# Designing a nanobody against zebrafish Lrrc39

An isoleucine stands out among the charged and polar loop residues at this site on zebrafish leucine-rich repeat-containing protein 39 (Lrrc39). All structures and effects on binding described here are computed, not measured, and may be mistaken.

Target sequence: MTGVTVCCGTVNSIKALWETRIKKTKDDLKKEKEQKDRRAVGRLTGAWEDRIILAKLKEKIVTEEGRVILRIEKEEWKTLPPALVQLSQIQEWQLHRIGLQRIPRFISSFQSLIVLDLSRNSVTEIPKEIGKLTRLRELLLSYNRVSYVPEELGCCENLEKLELAMNRDLDELPTQLSNLKKLSHLDLSMNQFTTIPDCVVNLPSLEWLDMGSNILETLPDNIHRMEKLHTLWLPRNELEYLPDNISRMKSLDTLVLSKNKLRDIPPLMEGMSNLRFVNFRDNPLTYDVTLPDLNEDVEEEENDREMFGREFMNFYIQEARKRGSQNFTSVLNVMLEGVSETA

Starting nanobody: EVQVVESGGGLVQPGGSLRLSCAASGFTFSRYSYAMAWYRQAPGNQHERVAIITSGGSTNYPDSVKGRFTISRDNAKNTGYLQMNSLKSEDTAVYYCAARYWSETGYRPEYDYWGQGTQVTVSS

Computed backbone of the complex, before any changes:
């Protein structure tokens, strides 16, 4: 039962302390039951319940890689009891599929928290007290019911990873989110965002962004301000055009644009030398372009290049220039007429 | 049975106003995570999204109609609206209402509902 591999005896000491407390609680309960036989003692029921709940919570403590973790999975805990504050040295909460409906306001007592993983619950609200967790590095709330993110999340100055995928009514973020100077990973997929919020564009350290399965129609013209972004997931949106400034995203390595409404590829993207993976599958591109097949005798699964990859992108751009010398005026006129109708 | 029905189209002079309605039946906007959107299509042109309102109430418009069109919804009446002001001849099109569905597992296009459209004609 002493699985501590780090020189910190905190985990072993915590387990030993809790085991002693569990035993004492059971002994006390036995004495109280004997008194209850002679009279009703309603006030002891509350204290007894707190000791039992705390004992159950202590059984959920594990130690991995030197971290003290509260781990509960697939066991119903719609709320977390205030007695949990007695375990404020916990560094991670891993609470999955427990039916949790809210993050308790006493979360602020957990000043040692580094990871708060509440994925796949029923959380509707992030309390403002989240802003007191200045050591927090990861906040994972995917597959919940969060519809509002408090501005105080911007106070979590050490936050590196934020996941809010599949919070199906989430459609905006507070401007203060741009205060997260260390945020490098942001998952906003499967929500109802209609644009990339300005606060996301202004995140200075963001390296990875997923906004797939939203309802984006355009990207911001200033998207190139995301200087450290190397991975951008935008599949299953309604993007009709890419801003020309996308070509100025110098760190971009991976760009997924599948299942959008894109008609064209900005020609300047040909110069994006860092772009290794780009996916245009399932877009209504104006020109029907087929890459030359160098191995015609081989009919295997090497066809992953269809509307995919940098080779396709560059070939499409070159073909569009060729066909555009004859058809460019007509395509441009249709685009200009469409803009004139919408403008 | 589930459906959406547009109404309120018609003939209007440039500078005029119209209010389109999108009445839903067979489902309730507020019970499910539906976004409501308006699309338009003029002859020879592609569908263009002109307004969207999310289940959370956020709205978005393309530059061509921003400031002139306003989308709203009344969940009690299970109805969405598009207020179109300062209409131009370029706004002449068939306008379609769409209800876009989000499930617990994400966007579910097989549960999207589209109206049959209502004609808006802007001419002097």
């Amino acid at each position: 039962m002493t699985g501590v591999t780090v020189c910190c005896g905190t985990v072993n000491s915590i387990k030993a302390l809790w085991e002693t407390r569990i035993k004492k609680t059971k002994d006390d309960l036995k004495k109280e039951k004997e008194q209850k036989d002679r009279r009703a003692v309603g006030r002891l029921t509350g204290a007894w319940e707190d000791r039992i709940i705390l004992a159950k919570l202590k059984e959920k403590i594990v130690t991995e890689e030197g971290r003290v973790i509260l781990r509960i999975e697939k066991e119903e805990w719609k709320t977390l009891p205030p007695a949990l504050v007695q375990l404020s040295q916990i560094q991670e909460w891993q609470l999955h599929r427990i039916g949790l409906q809210r993050i308790p306001r006493f979360i602020s007592s957990f000043q040692s928290l580094i990871v708060l993983d509440l994925s796949r619950n029923s959380v509707t609200e992030i309390p403002k007290e989240i802003g007191k967790l200045t050591r927090l590095r990861e906040l994972l709330l995917s597959y919940n019911r969060v519809s509002y993110v408090p501005e105080e999340l911007g106070c979590c100055e050490n936050l590196e990873k934020l996941e809010l995928a599949m919070n199906r009514d989430l459609d905006e973020l507070p401007t203060q989110l741009s205060n997260l100077k260390k945020l490098s990973h942001l998952d906003l997929s499967m929500n109802q965002f209609t644009t990339i919020p300005d606060c996301v564009v202004n995140l200075p350290s963001l390296e990875w962004l997923d906004m797939g399965s939203n309802i984006l129609e355009t990207l911001p013209d200033n998207i190139h301000r995301m200087e450290k972004l190397h991975t951008l997931w935008l599949p299953r949106n309604e993007l009709e055009y890419l801003p020309d400034n996308i070509s100025r995203m110098k760190s971009l390595d991976t760009l997924v644009l599948s299942k959008n409404k894109l008609r064209d590829i900005p020609p300047l993207m040909e110069g994006m030398s860092n772009l290794r993976f780009v996916n245009f599958r399932d877009n209504p591109l104006t020109y029907d372009v087929t890459l030359p097949d160098l191995n015609e005798d081989v009919e295997e699964e090497e066809n992953d290049r269809e509307m995919f990859g940098r080779e396709f992108m560059n070939f499409y751009i070159q073909e569009a220039r060729k066909r555009g010398s004859q058809n460019f005026t007509s395509v441009l006129n249709v685009m200009l007429e469409g803009v004139s109708e919408t403008a | 049975e589930v459906q959406v029905v547009e109404s309120g189209g018609g003939l209007v002079q440039p500078g005029g106003s119209l209010r389109l309605s999108c009445a839903a039946s067979g489902f309730t906007f507020s019970r499910y995570s539906y976004a409501m959107a308006w699309y338009r299509q003029a002859p020879g042109n592609q569908h263009e999204r002109v307004a969207i309102i999310t289940s959370g109430g956020s709205t978005n418009y393309p530059d061509s109609v921003k400031g002139r069109f306003t989308i709203s919804r009344d969940n009690a009446k299970n109805t969405g609206y598009l207020q179109m002001n300062s209409l131009k001849s370029e706004d002449t099109a068939v306008y379609y209402c769409a209800a876009r569905y989000w499930s617990e597992t994400g966007y579910r296009p097989e549960y999207d509902y589209w109206g049959q459209g209502t004609q808006v004609t802007v001419s002097s």

Numbering is sequential along each chain, not by an antibody scheme. Residues belong to the nanobody unless marked as the target's.

That isoleucine, target I215, starts out against I52 and W102. CDR2 hydrogen-bonds to target D169, D171 and Q192, while R49 and R100 pair with target E238. Each variant is compared with the working design, the best so far.

## The CDR loops

### Variant 1

What does S33H/A35L/T54Q/W102H/E104I do, spanning all three CDRs?

Result: It is predicted to weaken binding greatly and is dropped. Originally S33 hydrogen-bonds to target R168 and D169, T54 bonds to target D171, and W102 lies against target R168, N191, Q192 and I215. The variant cannot be placed reliably, so its contacts are unknown and no single swap can be blamed.

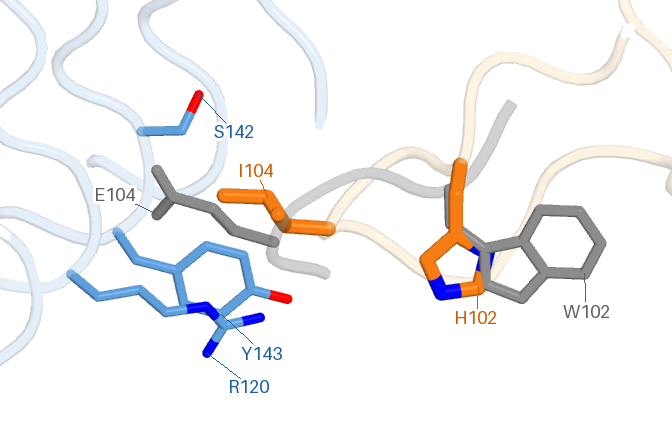
W102→H/E104→I with target R120, S142 and Y143, the old binder overlaid on the new pose (old side chains gray, new orange, target blue). Only one of the repeated predictions is pictured each time, with dashes for its possible hydrogen bonds; the text counts only contacts that most of the models share.

### Variant 2

How does S33→A/I52→V/G57→N fare in CDR1 and CDR2?

Result: It scores far below the starting design, which stays. Alanine lacks the hydroxyl that bonds to target R168 and D169, valine shortens the side chain on target I215, and asparagine adds bulk beside target D171. Any of these could matter, but no trustworthy pose emerges to distinguish them.

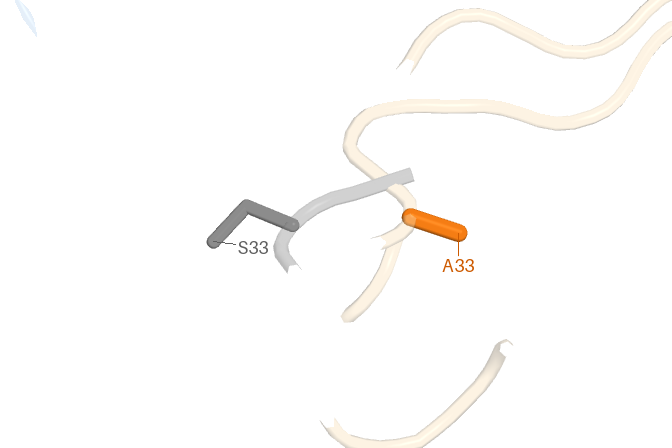
S33→A, with the old binder overlaid on the new pose.

### Variant 3

What follows from R31→E/Y32→G/G56→K/S103→G/T105→Y across the CDRs?

Result: The modelled interaction gets much stronger, and this becomes the working design. G56 only grazes target D169 and D171, whereas K56 rests against both, forms a salt bridge with D171 and hydrogen-bonds to the backbone of target S147. Positions 31 and 32 make no lasting contact, and 103 and 105 remain peripheral. A positive charge in this acidic patch is the likeliest explanation, though the swap is not tested alone.

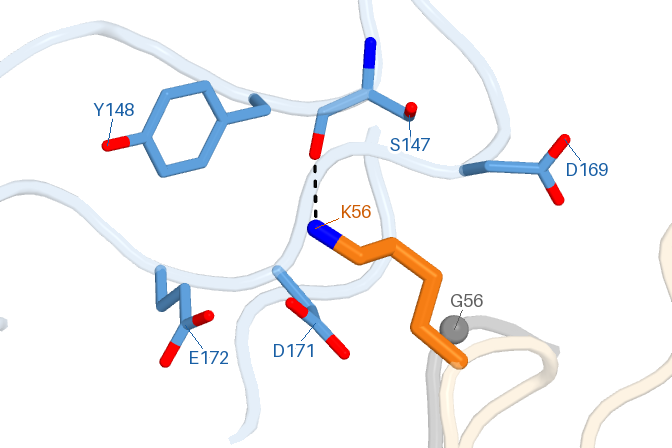
G56→K with target S147, Y148, D169, D171 and E172.

### Variant 4

What is the effect of S55→R/W102→L/E104→L/G106→V in CDR2 and CDR3?

Result: The set is computed to be highly unfavorable and is discarded. R55 gains a salt bridge with target D169 but gives up serine's side-chain hydrogen bonds to target D169 and Q192. L102 still meets target Q192 and I215 but loses R168 and N191, and S33 loses hydrogen bonds too. L104 and V106 make only glancing contact. Together, the losses appear to outweigh the gains.

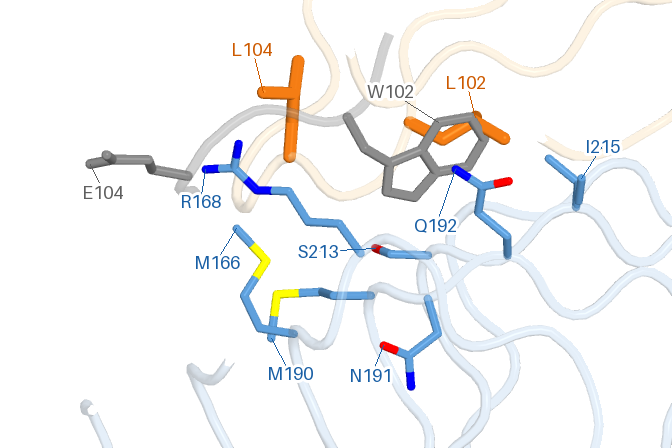
W102→L/E104→L with target M166, R168, M190, N191, Q192 and I215.

## The framework edge and CDR3

### Variant 5

How does E31→S/P62→K, in CDR1 and the framework, compare?

Result: Predicted binding is essentially unchanged, so the working design stays. P62 rests on target E217, while K62 forms a salt bridge with target E240. Meanwhile R49 loses its bridge to target E217, which may cancel the gain. Position 31 stays out of steady contact.

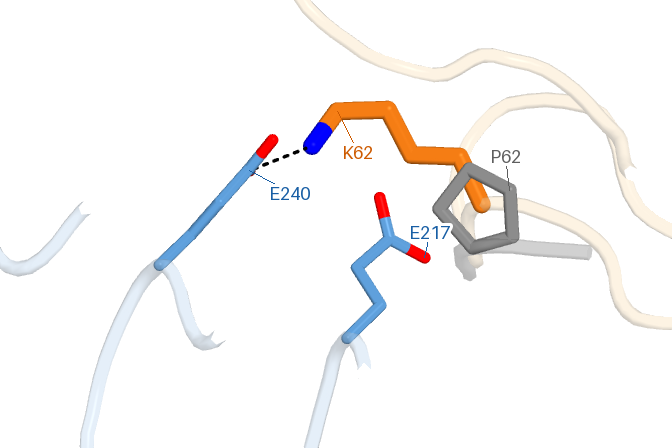
P62→K with target E217 and E240.

### Variant 6

What if two CDR3 swaps join that pair, giving E31→S/P62→K/A98→V/Y107→W?

Result: This is predicted to improve binding slightly, and all four swaps are carried forward. K62 now pairs with target E217 as well as E240. Unlike the tyrosine, W107 brushes target N214, I215, R236 and E238, while position 98 makes no steady contact. The charge pairing or the larger ring could account for the small gain.

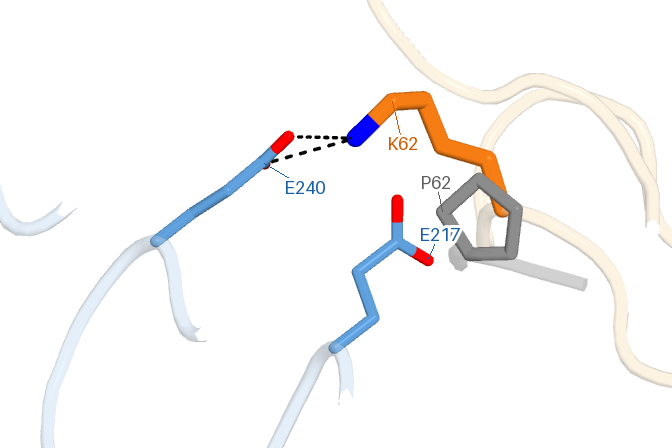
P62→K in this combination, with target E217 and E240.

## Around target R168, D169 and D171

### Variant 7

What does S58→N/V98→A/G103→S do in CDR2 and CDR3?

Result: It scores about level with the working design and is not kept. N58 preserves serine's hydrogen bond to target D171 and adds some packing there, with no evident benefit. S103, like glycine, only skims target M166 and R168.

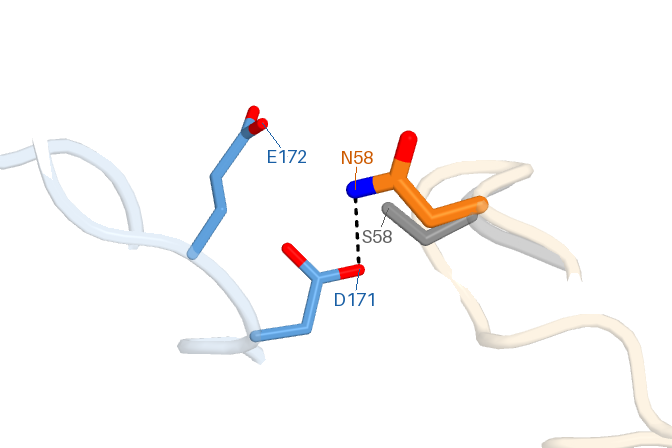
S58→N with target D171 and E172.

### Variant 8

How does G32→D/V98→A fare in CDR1 and CDR3?

Result: The pair is predicted to impair binding and is dropped. G32 has no steady contact, but D32 lightly touches target D169, so repulsion between carboxylates is plausible. Losing glycine's flexibility could also matter, and V98→A is not separately tested.

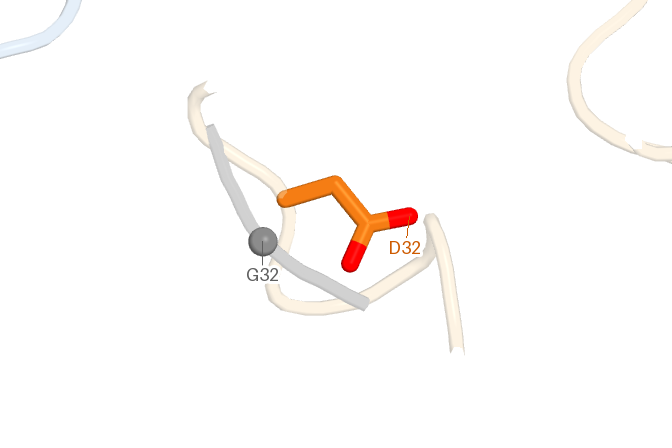
G32→D in CDR1.

### Variant 9

What happens with just S58→N/V98→A?

Result: The modelled interaction holds about steady, and the working design stays. N58 again bonds to and lies against target D171. Since V98→A is tolerated here, G32→D looks the likelier cause of variant 8's decline.

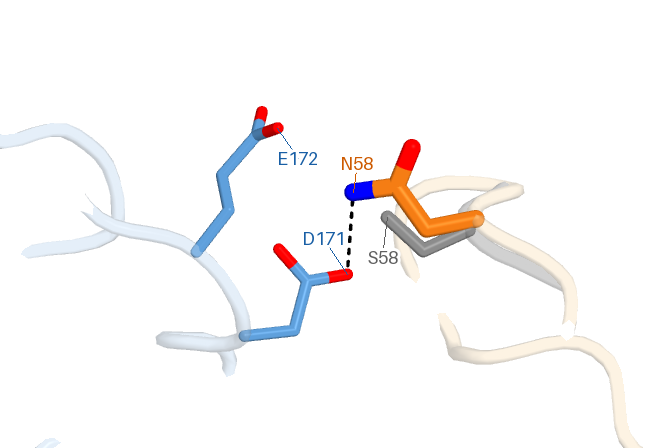
S58→N beside target D171 and E172.

### Variant 10

What comes of A37→M/V98→A/G103→S in CDR1 and CDR3?

Result: It is computed to be slightly unfavorable and is set aside. S103 gains a backbone hydrogen bond to target R168, but W102 loses its packing against target N191. Position 37 has no steady target contact before or after, so any effect of methionine's bulk is probably indirect.

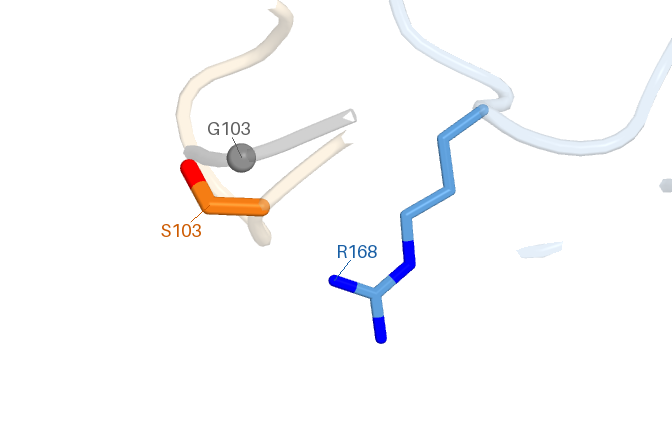
G103→S with target R168.

## The target's glutamate patch

### Variant 11

How does K62→R/R100→K/Y111→L, in the framework and CDR3, compare?

Result: It is predicted to strengthen binding and becomes the working design. R62 keeps the salt bridges to target E217 and E240, K100 keeps the one to target E238, and position 111 stays out of steady contact. Elsewhere, Y39 settles against target E238 and W107 against target N214, although D112 brings a like charge near target E238. Closer packing may help, but the swapped residues' own contacts do not explain the gain.

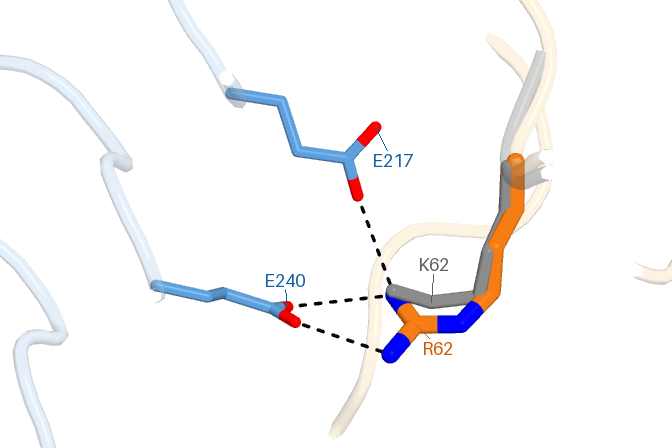
K62→R with target E217 and E240.

## CDR2 and CDR3 across the site

### Variant 12

What does I52→L/R108→K do?

Result: It is computed to be roughly neutral and is not adopted. Leucine covers target I215 as isoleucine does. R108 sits close to the similarly charged target R236, and K108, still positive, only grazes it. Both swaps conserve side-chain chemistry, which may explain the tie.

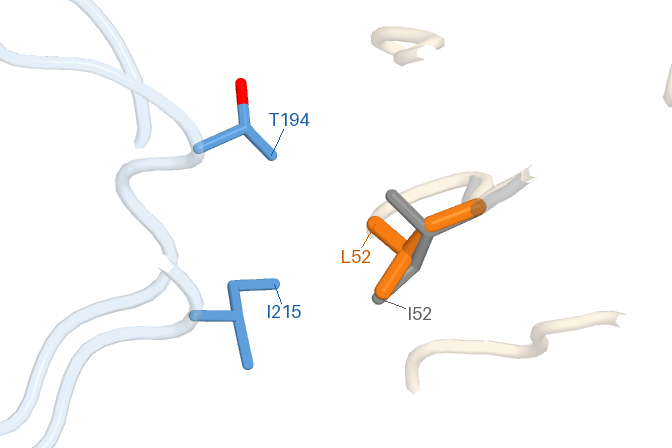
I52→L with target T194 and I215.

### Variant 13

How does S58→N/V98→A/G103→S fare on the present working design?

Result: Predicted binding hardly moves, and the swaps are left out. As in variant 7, N58 retains the hydrogen bond to target D171 and adds packing, while S103 remains marginal.

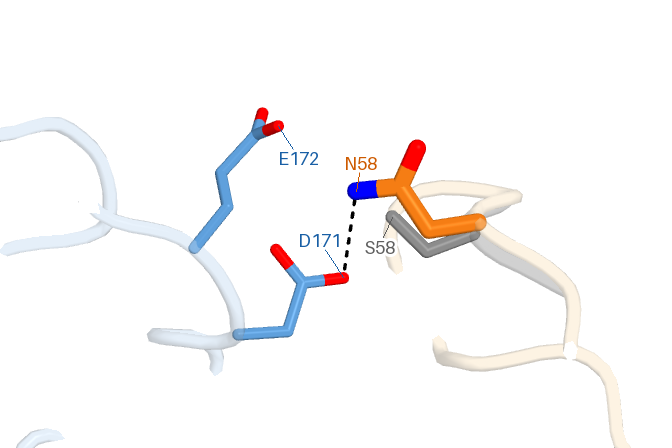
S58→N on this background, with target D171 and E172.

### Variant 14

What is the effect of W102→Y alone?

Result: The modelled interaction gets weaker, so tryptophan stays. Y102 keeps the backbone hydrogen bond to target R168 and still lies on target Q192 and I215. It loses packing against target R168 and N191, along with the hydrogen bond to N191's backbone. Tryptophan's broader ring and indole NH probably suit this spot in a way tyrosine cannot match.

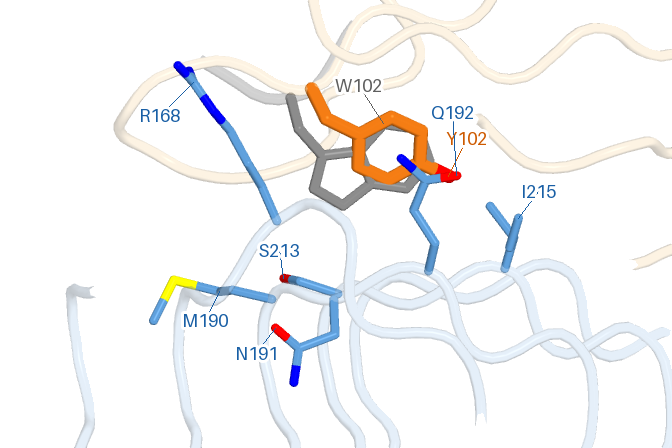
W102→Y with target R168, N191, Q192 and I215.

## The whole interface

The best design is variant 11, which scores far above the start and accumulates the swaps of variants 3, 6 and 11.

Final sequence: EVQVVESGGGLVQPGGSLRLSCAASGFTFSSGSYAMAWYRQAPGNQHERVAIITSKGSTNYRDSVKGRFTISRDNAKNTGYLQMNSLKSEDTAVYYCVAKYWGEYGWRPELDYWGQGTQVTVSS

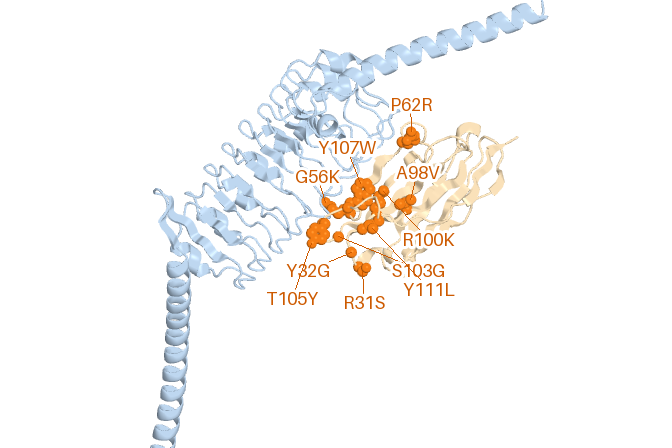
The final complex, with the target pale blue, the nanobody pale orange and side chains that differ from the start as orange spheres.

The predictions favor tryptophan at 102, spanning target R168, N191, Q192 and I215, with an aliphatic residue at 52 also covering I215. They favor positive side chains facing the acidic patches: K56 at target D171 and E172, R49 and a basic residue at 100 by target E238, and, less certainly, a basic residue at 62 by target E217 and E240. Small hydroxyl-bearing residues at 33, 54 and 55 supply hydrogen bonds around target D169, D171 and Q192, while 58 accepts serine or asparagine.

The predictions disfavor a smaller residue at 102, the only position tested alone. More tentatively, they argue against an acid at 32 and against replacing the hydroxyl side chains at 33, 54 and 55.